# Fitting a nanobody to an anti-sigma factor antagonist

The surface this nanobody covers is almost entirely helical. It belongs to an anti-sigma factor antagonist from Bacteroidota, shown here as what may be one domain of the protein.

Target sequence: MKFTHYVEKDVSIVALEGNLLGEADSQPTLEFIQNQIGEGHKHFVLNLSLLKYVNSTGLSVLLTTLSKSRNAGGDLVLVNIPEQLRQLLQITKLIDVFTEYSSDKEGIDKFS

Starting nanobody: EVQLVESGGGLVQAGGSLRLSCVASGITISDHIFAWYRQPPGNERDWVATIFRDLTSYADSVKGRFTVSRDNAKNTLYLQMNSLEPEDTATYYCWDINTKIWGQGTLVTVSS

The two are predicted to dock like this:
Amino acid sequence: MKFTHYVEKDVSIVALEGNLLGEADSQPTLEFIQNQIGEGHKHFVLNLSLLKYVNSTGLSVLLTTLSKSRNAGGDLVLVNIPEQLRQLLQITKLIDVFTEYSSDKEGIDKFS
Amino acid sequence: EVQLVESGGGLVQAGGSLRLSCVASGITISDHIFAWYRQPPGNERDWVATIFRDLTSYADSVKGRFTVSRDNAKNTLYLQMNSLEPEDTATYYCWDINTKIWGQGTLVTVSS
């Protein structure tokens, strides 16, 4: 898995691409988000438009980033949840812990 | 080897309270998604609650009466059940969603 990022209006936007299958795939992304929190950024948009595959360990990674953002006094929203992840969130009954938007702009505006 | 052991079930009168425990071994609970399910006699397993770190979700039938929590130091999950009703009678299971391991269950009987 790889990611790109930018900051706009003090919101960190992280676009994920490829497979989200666990710690090996996600460790650089988790370290990046943790470093952003350490720099004082606490509002995140995760853009999932280019994710191909996600499993339950990958879901745990997303939940960890949400928990860390909220513990820092911020929040994290998702853009374009892929169908596989939506089904996993429904099976785990965690669909309602995330807020979803259709674009980075809508996600950024949530924090304005 | 991952094992989950539920305990704390028993007979309780309607309106009473009970706390169930799920002790995990072979894993660290903070990194896994856990759920409580219940199986009423002669019925399928029904979802009760899900927990990951500080994130929780509840079935509508138990909201406001049941609380799921965790103690990382004891590697234990809890289900606090208040205002019990006869319809809460079931075998209660904890489930590690990441490993797909179930506990053996603990029976709760709520009498009128």
């Amino acid at each position: 898995m790889k990611f790109t990022h930018y900051v706009e209006k003090d919101v960190s936007i992280v676009a994920l691409e490829g497979n989200l299958l666990g710690e090996a795939d996600s460790q650089p992304t988790l370290e990046f988000i943790q470093n952003q929190i350490g720099e004082g950024h606490k509002h995140f948009v995760l853009n999932l438009s280019l994710l191909k595959y996600v499993n339950s360990t990958g879901l745990s990674v997303l939940l960890t980033t949400l928990s860390k953002s909220r513990n820092a006094g911020g929040d994290l929203v998702l853009v374009n949840i892929p169908e596989q992840l939506r089904q996993l969130l429904q099976i785990t009954k965690l669909i309602d812990v995330f807020t979803e938007y259709s674009s980075d702009k809508e996600g950024i505006d949530k924090f304005s | 080897e991952v094992q989950l052991v539920e305990s704390g079930g028993g007979l309780v009168q309607a309106g009473g309270s009970l706390r169930l425990s799920c002790v995990a071994s072979g894993i660290t609970i903070s990194d896994h998604i856990f759920a409580w399910y219940r199986q009423p006699p002669g019925n399928e397993r029904d979802w009760v609650a899900t927990i990951f770190r500080d994130l929780t979700s509840y079935a509508d039938s138990v909201k406001g009466r049941f609380t799921v929590s965790r103690d990382n130091a004891k590697n234990t999950l809890y289900l606090q059940m208040n205002s019990l009703e006869p319809e809460d009678t079931a075998t209660y299971y904890c489930w590690d969603i990441n490993t797909k391991i179930w506990g053996q269950g603990t029976l709760v009987t709520v009498s009128s």

Nothing here is measured: every structure and outcome comes from computational prediction. Residues are numbered sequentially along each chain, without an antibody numbering scheme. All mutations are in the nanobody, and each mutant is built from and compared with the template, the best design so far.

## 1. Position 53

Is glutamine in place of Arg53 likely to improve, impair or maintain binding? It is predicted to maintain it. In CDR2, arginine only grazes the target's Thr64 and Ser67. Glutamine forms a hydrogen bond to Thr64, but a bond at the rim may be worth little when water could serve equally well. The template stays.

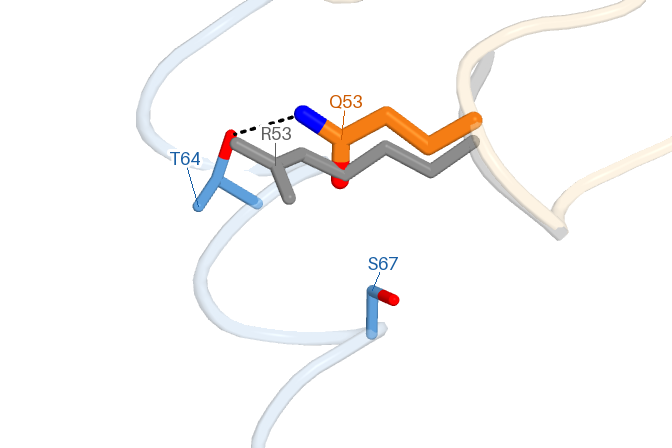
Glutamine in place of Arg53 near Thr64 and Ser67, with the old side chain gray, the new one orange and target residues blue. Only one of the repeated predictions is pictured each time, with dashes for its possible hydrogen bonds; only those that persist from model to model count as bonds in the text.

## 2. Positions 31 and 55

With isoleucine in place of Asp31 and valine in place of Leu55, does the mutant retain, exceed or fall short of the template's binding? The prediction is that it retains it. Either residue at CDR1 position 31 merely brushes the target's Ser60. In CDR2, Leu55 rests against the target's Leu63 and Leu66, whereas valine meets Leu66 and Val97, apparently trading one hydrophobic contact for another. Neither mutation is kept.

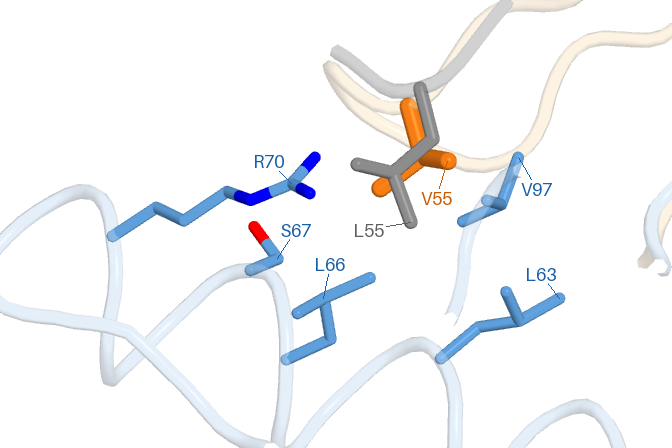
Valine in place of Leu55, with the target's Leu63, Leu66 and Val97.

## 3. Position 55

Is asparagine in place of Leu55 harmful or helpful to the complex? Very harmful, by prediction, and the mutant cannot be placed reliably on the target. Asparagine is close to leucine in size, but the target's Leu63 and Leu66 offer its amide no hydrogen bonds. Polarity is the likely problem, and leucine stays.

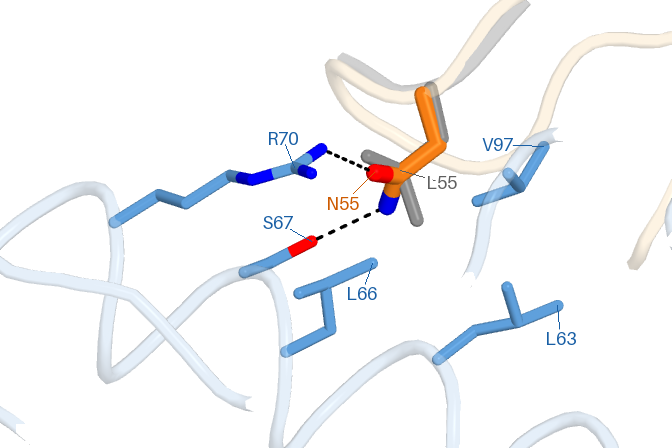
Asparagine in place of Leu55, with the target's Leu63, Leu66 and Val97.

## 4. Positions 33 and 57

Do leucine in place of Ile33 and alanine in place of Ser57 make the nanobody stick better? No, predicted binding is far worse, with no trustworthy arrangement of the complex. Ile33 in CDR1 lies against the target's Leu59 and Leu63, and Ser57 in CDR2 hydrogen-bonds to the backbone of its Lys93. Leucine moves a branch and alanine removes a hydroxyl. Either could be responsible, and both are dropped.

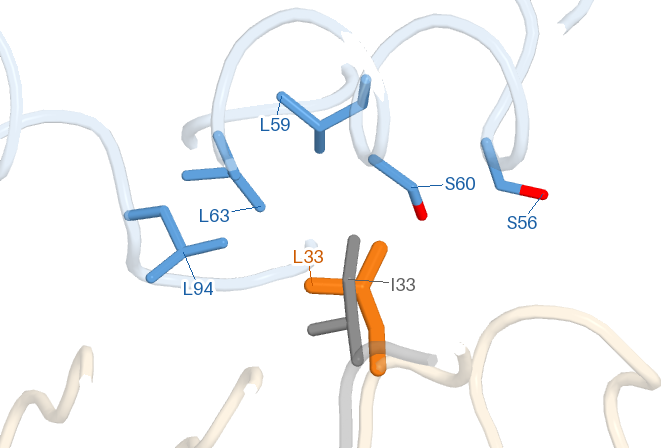
Leucine in place of Ile33, with the target's Leu59, Leu63 and Leu94.

## 5. Positions 53 and 55

Do glutamine in place of Arg53 and isoleucine in place of Leu55 compromise binding? No, they are a predicted improvement, and this mutant becomes the template. Gln53 here only skims the target's Thr64 and Ser67. Ile55 keeps the contact with the target's Leu63 and exchanges Leu66 for Val97. Since glutamine alone is neutral, the gain probably comes from isoleucine's fit among these hydrophobic residues, although the mutations may cooperate.

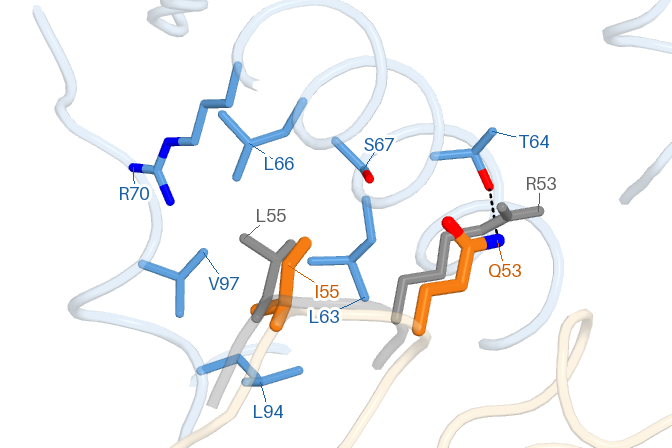
Isoleucine in place of Leu55 and glutamine in place of Arg53, with the target's Leu63, Thr64, Ser67 and Val97.

## 6. Positions 52 and 57

Should we expect alanine in place of Phe52 and tyrosine in place of Ser57 to improve, impair or maintain binding? They likely impair it severely. Phe52 in CDR2 covers the target's Ser60 and Leu63, while alanine reaches only Leu63. Tyrosine leans on the target's Val97 but gives up the bond to Lys93, and the nanobody's Thr50 loses its bond to the backbone of the target's Thr92. New contacts with the target's Ser60, Ser67 and Asn71 evidently do not compensate, so the template stands.

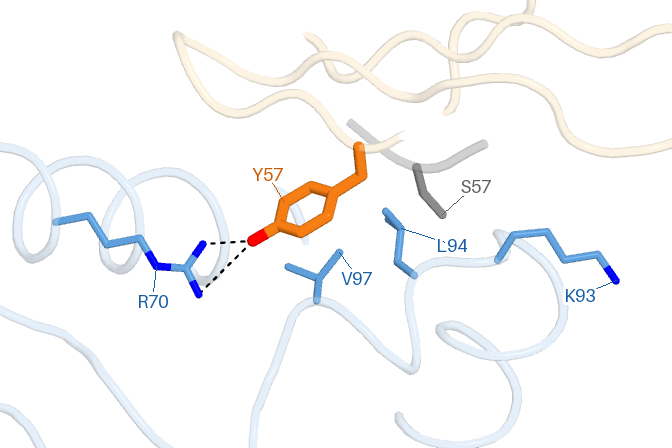
Tyrosine in place of Ser57, with the target's Lys93, Leu94 and Val97.

## 7. Position 52

Does tryptophan in place of Phe52 retain, exceed or fall short of the template's binding? It falls short in the prediction and is set aside. The larger ring keeps the target's Ser60 and Leu63 and adds Thr64, but the nanobody's Asn98 loses its hydrogen bond to Ser60. Extra bulk seems to disturb a neighboring interaction.

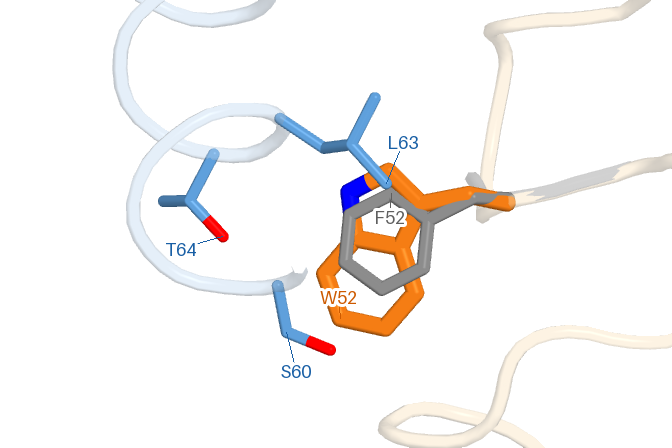
Tryptophan in place of Phe52, with the target's Ser60, Leu63 and Thr64.

## 8. Position 54

Is glutamate in place of Asp54 helpful or harmful? Neither: it is computed to be roughly neutral. Aspartate in CDR2 scarcely reaches the target's Asn71, while the longer glutamate hydrogen-bonds to its Ser67. This bond at the edge appears to buy little, and aspartate remains.

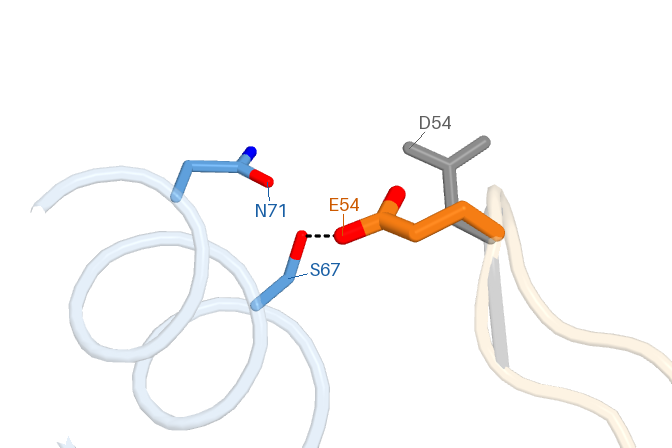
Glutamate in place of Asp54, with the target's Ser67 and Asn71.

## 9. Positions 54 and 98

Would proline in place of Asp54 and arginine in place of Asn98 give a tighter hold? No, modelled binding is worse, and neither is adopted. Proline swaps a faint contact with the target's Asn71 for one with Ser67. In CDR3, arginine loses asparagine's hydrogen bond to the target's Ser60 and only brushes Ser56, Thr57 and Ser60. That loss is a plausible cause, but proline may also strain its loop.

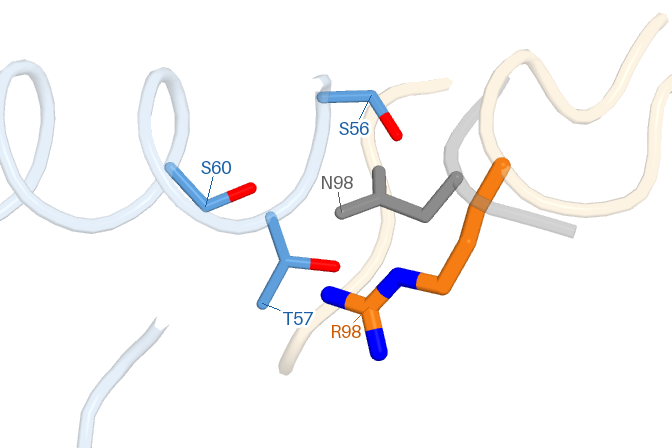
Arginine in place of Asn98, with the target's Ser56, Thr57 and Ser60.

## 10. Positions 33 and 52

Is binding compromised by leucine in place of both Ile33 and Phe52? Yes, heavily in the prediction, which finds no dependable complex. The original residues both press against the target's Leu63. Leucine preserves their hydrophobic character, so shape presumably matters, though we cannot say at which position. The template is unchanged.

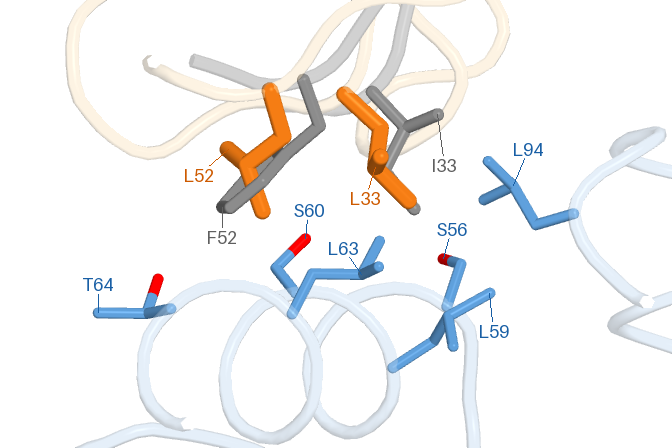
Leucine in place of Ile33 and Phe52, with the target's Leu59, Ser60 and Leu63.

## 11. Positions 52 and 55

Will glutamine in place of Phe52 and valine in place of Ile55 improve, impair or maintain binding? They are expected to impair it greatly, and the binding position becomes uncertain. Both original residues cover the target's Leu63. Valine is tolerated in mutant 2, so suspicion falls on exchanging the ring for a polar amide, without being conclusive. Both mutations are discarded.

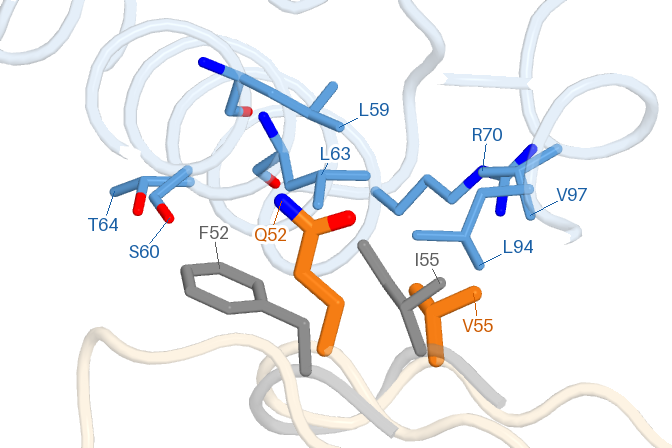
Glutamine in place of Phe52 and valine in place of Ile55, laid onto the earlier design's pose near the target's Ser60, Leu63 and Val97.

## 12. Position 33

Does valine in place of Ile33 match, exceed or fall short of the template? Its predicted binding falls short. Isoleucine sits firmly against the target's Leu59 and Leu63, while valine, a carbon smaller, makes only glancing contact with Ser60, Leu63 and Leu94. The full reach of isoleucine seems necessary, and it stays.

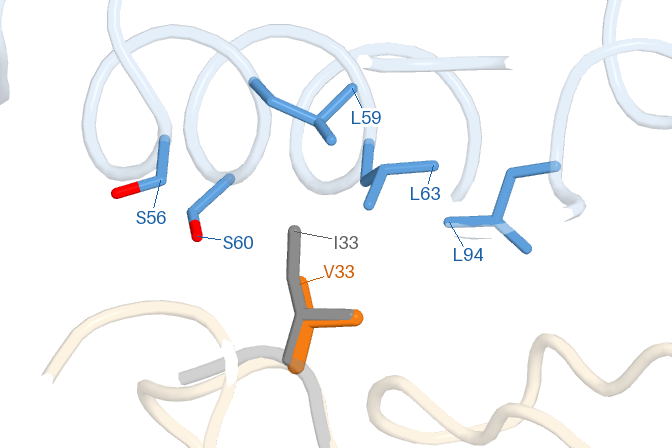
Valine in place of Ile33, with the target's Leu59, Ser60, Leu63 and Leu94.

## 13. Positions 52 and 54

Do aspartate in place of Phe52 and glutamine in place of Asp54 help or harm the complex? They are predicted to harm it badly, leaving no credible placement. Asp54 hardly engages the target, but Phe52 shields its Leu63, where burying a charge should be costly. That makes position 52 the likelier cause, though neither mutation is tested alone. We keep the template.

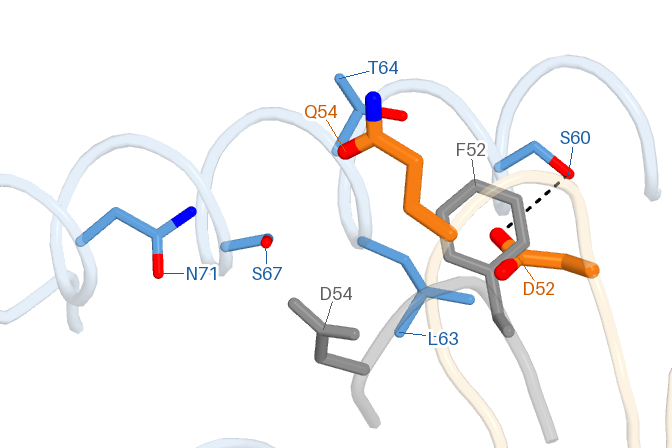
Aspartate in place of Phe52 and glutamine in place of Asp54, with the target's Ser60, Leu63 and Asn71.

## 14. Positions 50 and 57

Does the nanobody grip better with tyrosine in place of Thr50 and threonine in place of Ser57? No, computed binding is much worse, and the pair is rejected. Like Thr50 in CDR2, tyrosine bonds to the backbone of the target's Thr92 and touches Leu94, and it adds packing against Thr92 and Lys93. The nanobody's Ile33 also gains contact with the target's Ser60. But Thr57 loses serine's bond to the Lys93 backbone, so perhaps the larger side chains crowd this site.

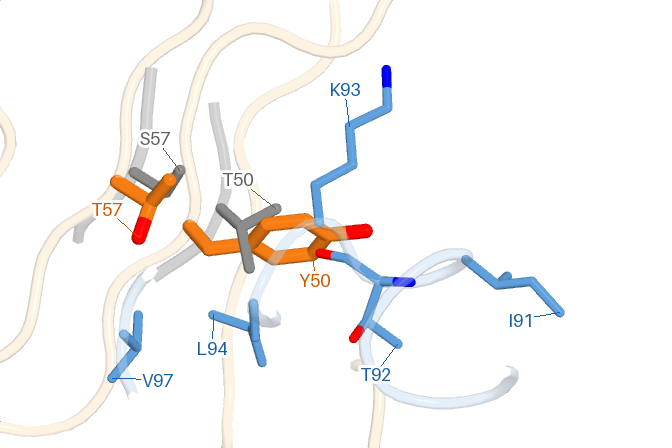
Tyrosine in place of Thr50 and threonine in place of Ser57, with the target's Thr92, Lys93 and Leu94.

## 15. Positions 57 and 97

Do aspartate in place of Ser57 and methionine in place of Ile97 compromise binding? Yes, the predicted loss is large. In CDR3, methionine keeps isoleucine's contact with the target's Thr92 and adds Ser56. Aspartate forfeits the Lys93 backbone bond and brings a negative charge near the target's Asp96. Repulsion may contribute, though methionine is not cleared. Neither carries forward.

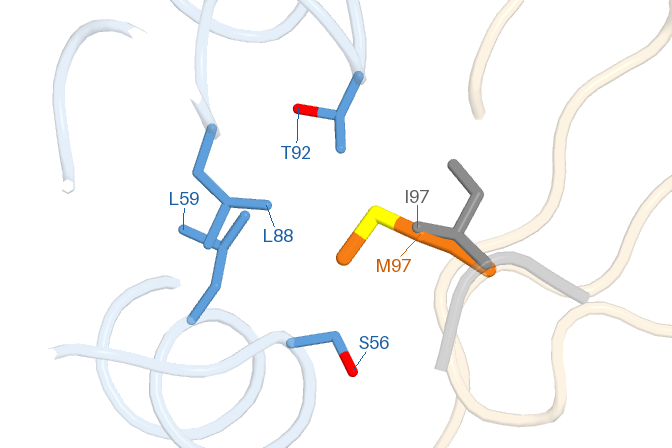
Methionine in place of Ile97, with the target's Ser56, Leu59 and Thr92.

## 16. Position 97

Is histidine in place of Ile97 likely to improve, impair or maintain binding? It is predicted to improve it, giving us a new template. Isoleucine rests only on the target's Thr92. Histidine spans Ile91 and Thr92, and its backbone hydrogen-bonds to the target's Ser56. The backbone of the nanobody's Asp31 also gains a bond to the target's Ser60. The flat ring may help seat both loops more snugly.

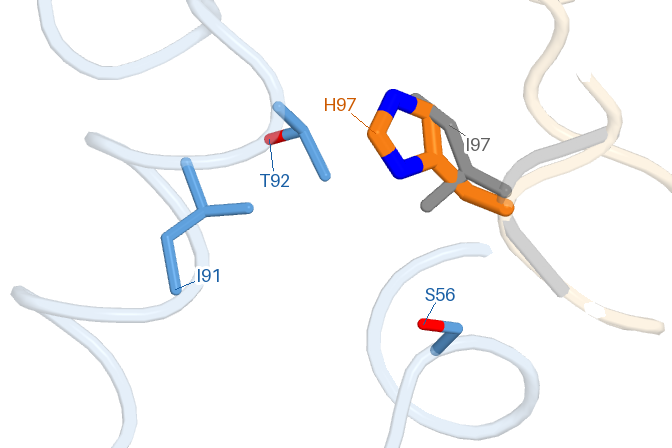
Histidine in place of Ile97, with the target's Ser56, Ile91 and Thr92.

## 17. Positions 52 and 55

With glutamate in place of Phe52 and leucine in place of Ile55, is the template's binding retained, exceeded or missed? It is missed by a wide margin in the prediction. Glutamate keeps the target's Leu63 but loses Ser60 and Thr64, while leucine shifts from Val97 back to Leu66. Leucine is workable in the starting design, so a charge against Leu63 probably costs more. Both are abandoned.

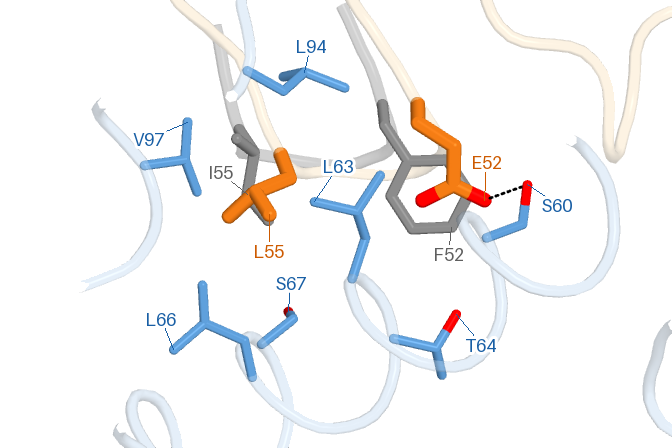
Glutamate in place of Phe52 and leucine in place of Ile55, with the target's Ser60, Leu63, Leu66 and Val97.

## 18. Positions 33 and 98

Are proline in place of Ile33 and phenylalanine in place of Asn98 harmful or helpful? The modelled effect is very harmful, with no convincing complex. Proline lacks isoleucine's reach toward the target's Leu59 and Leu63, and phenylalanine's ring cannot reproduce asparagine's bonds to its Ser60 and the Ser56 backbone. Either might explain the result, and the template holds.

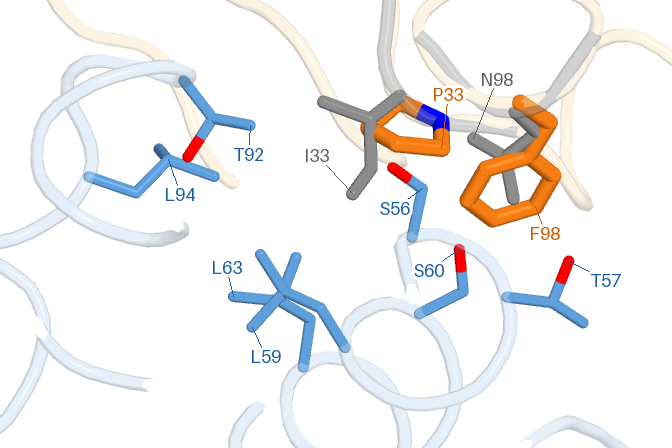
Proline in place of Ile33 and phenylalanine in place of Asn98, laid onto the earlier design's pose near the target's Ser56, Leu59, Ser60 and Leu63.

## 19. Position 54

Does phenylalanine in place of Asp54 make the nanobody stick better? No, predicted binding stays about where it is, and aspartate is kept. It lies only loosely near the target's Ser67 and Asn71, and phenylalanine finds no lasting contact. A hydrophobic ring presumably gains nothing without a surface to cover.

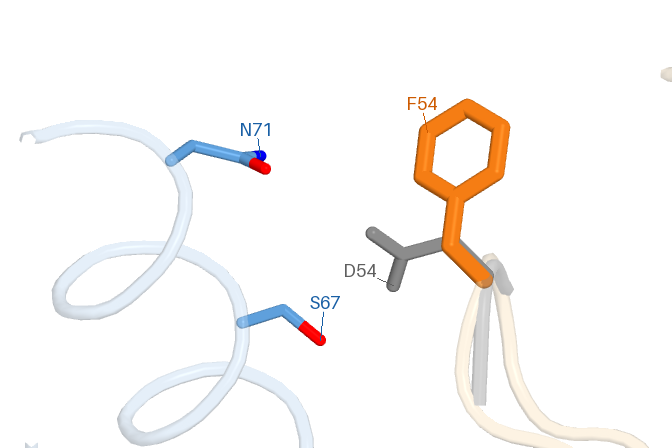
Phenylalanine in place of Asp54, with the target's Ser67 and Asn71.

## What does this target want from a binder?

The best design is mutant 16, which carries Gln53, Ile55 and His97. It forms a confidently modelled interface and is predicted to bind far better than the starting nanobody.

Final nanobody: EVQLVESGGGLVQAGGSLRLSCVASGITISDHIFAWYRQPPGNERDWVATIFQDITSYADSVKGRFTVSRDNAKNTLYLQMNSLEPEDTATYYCWDHNTKIWGQGTLVTVSS

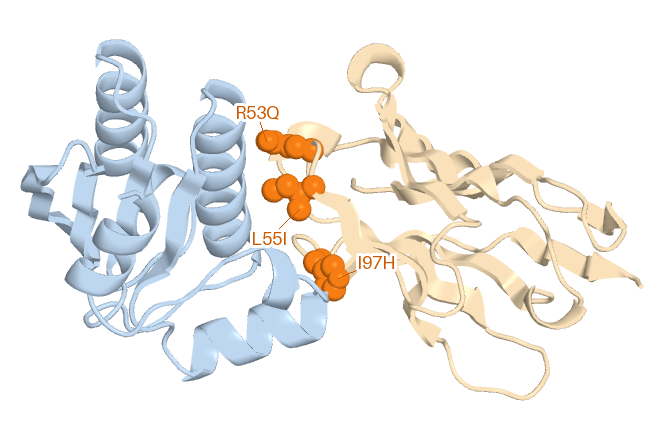
The final complex, with the target pale blue, the nanobody pale orange and side chains that differ from the start as orange spheres.

The predictions favor a closely fitted hydrophobic cluster around the target's Leu63, made by the nanobody's Ile33, Phe52 and Ile55. Shortening position 33, enlarging position 52 or putting a polar amide at 55 each weakens predicted binding.

Around that cluster they favor small polar side chains. The nanobody's Thr50 and Ser57 bond to the target's backbone at Thr92 and Lys93, and its Asn98 engages the target's Ser56 and Ser60. Their replacements fare poorly, though always alongside another mutation. Histidine suits nanobody position 97, against the target's Ile91 and Thr92, while framework Trp47, never varied, rests against the target's Lys93.

Nanobody positions 53 and 54 appear tolerant, as may 31, where aspartate remains close to the target's like-charged Glu23. The predictions offer little reward for extra hydrogen bonds at the rim, and they argue against charge beside the target's Leu63, an acid near its Asp96, and bulk that adds contact at the expense of existing hydrogen bonds.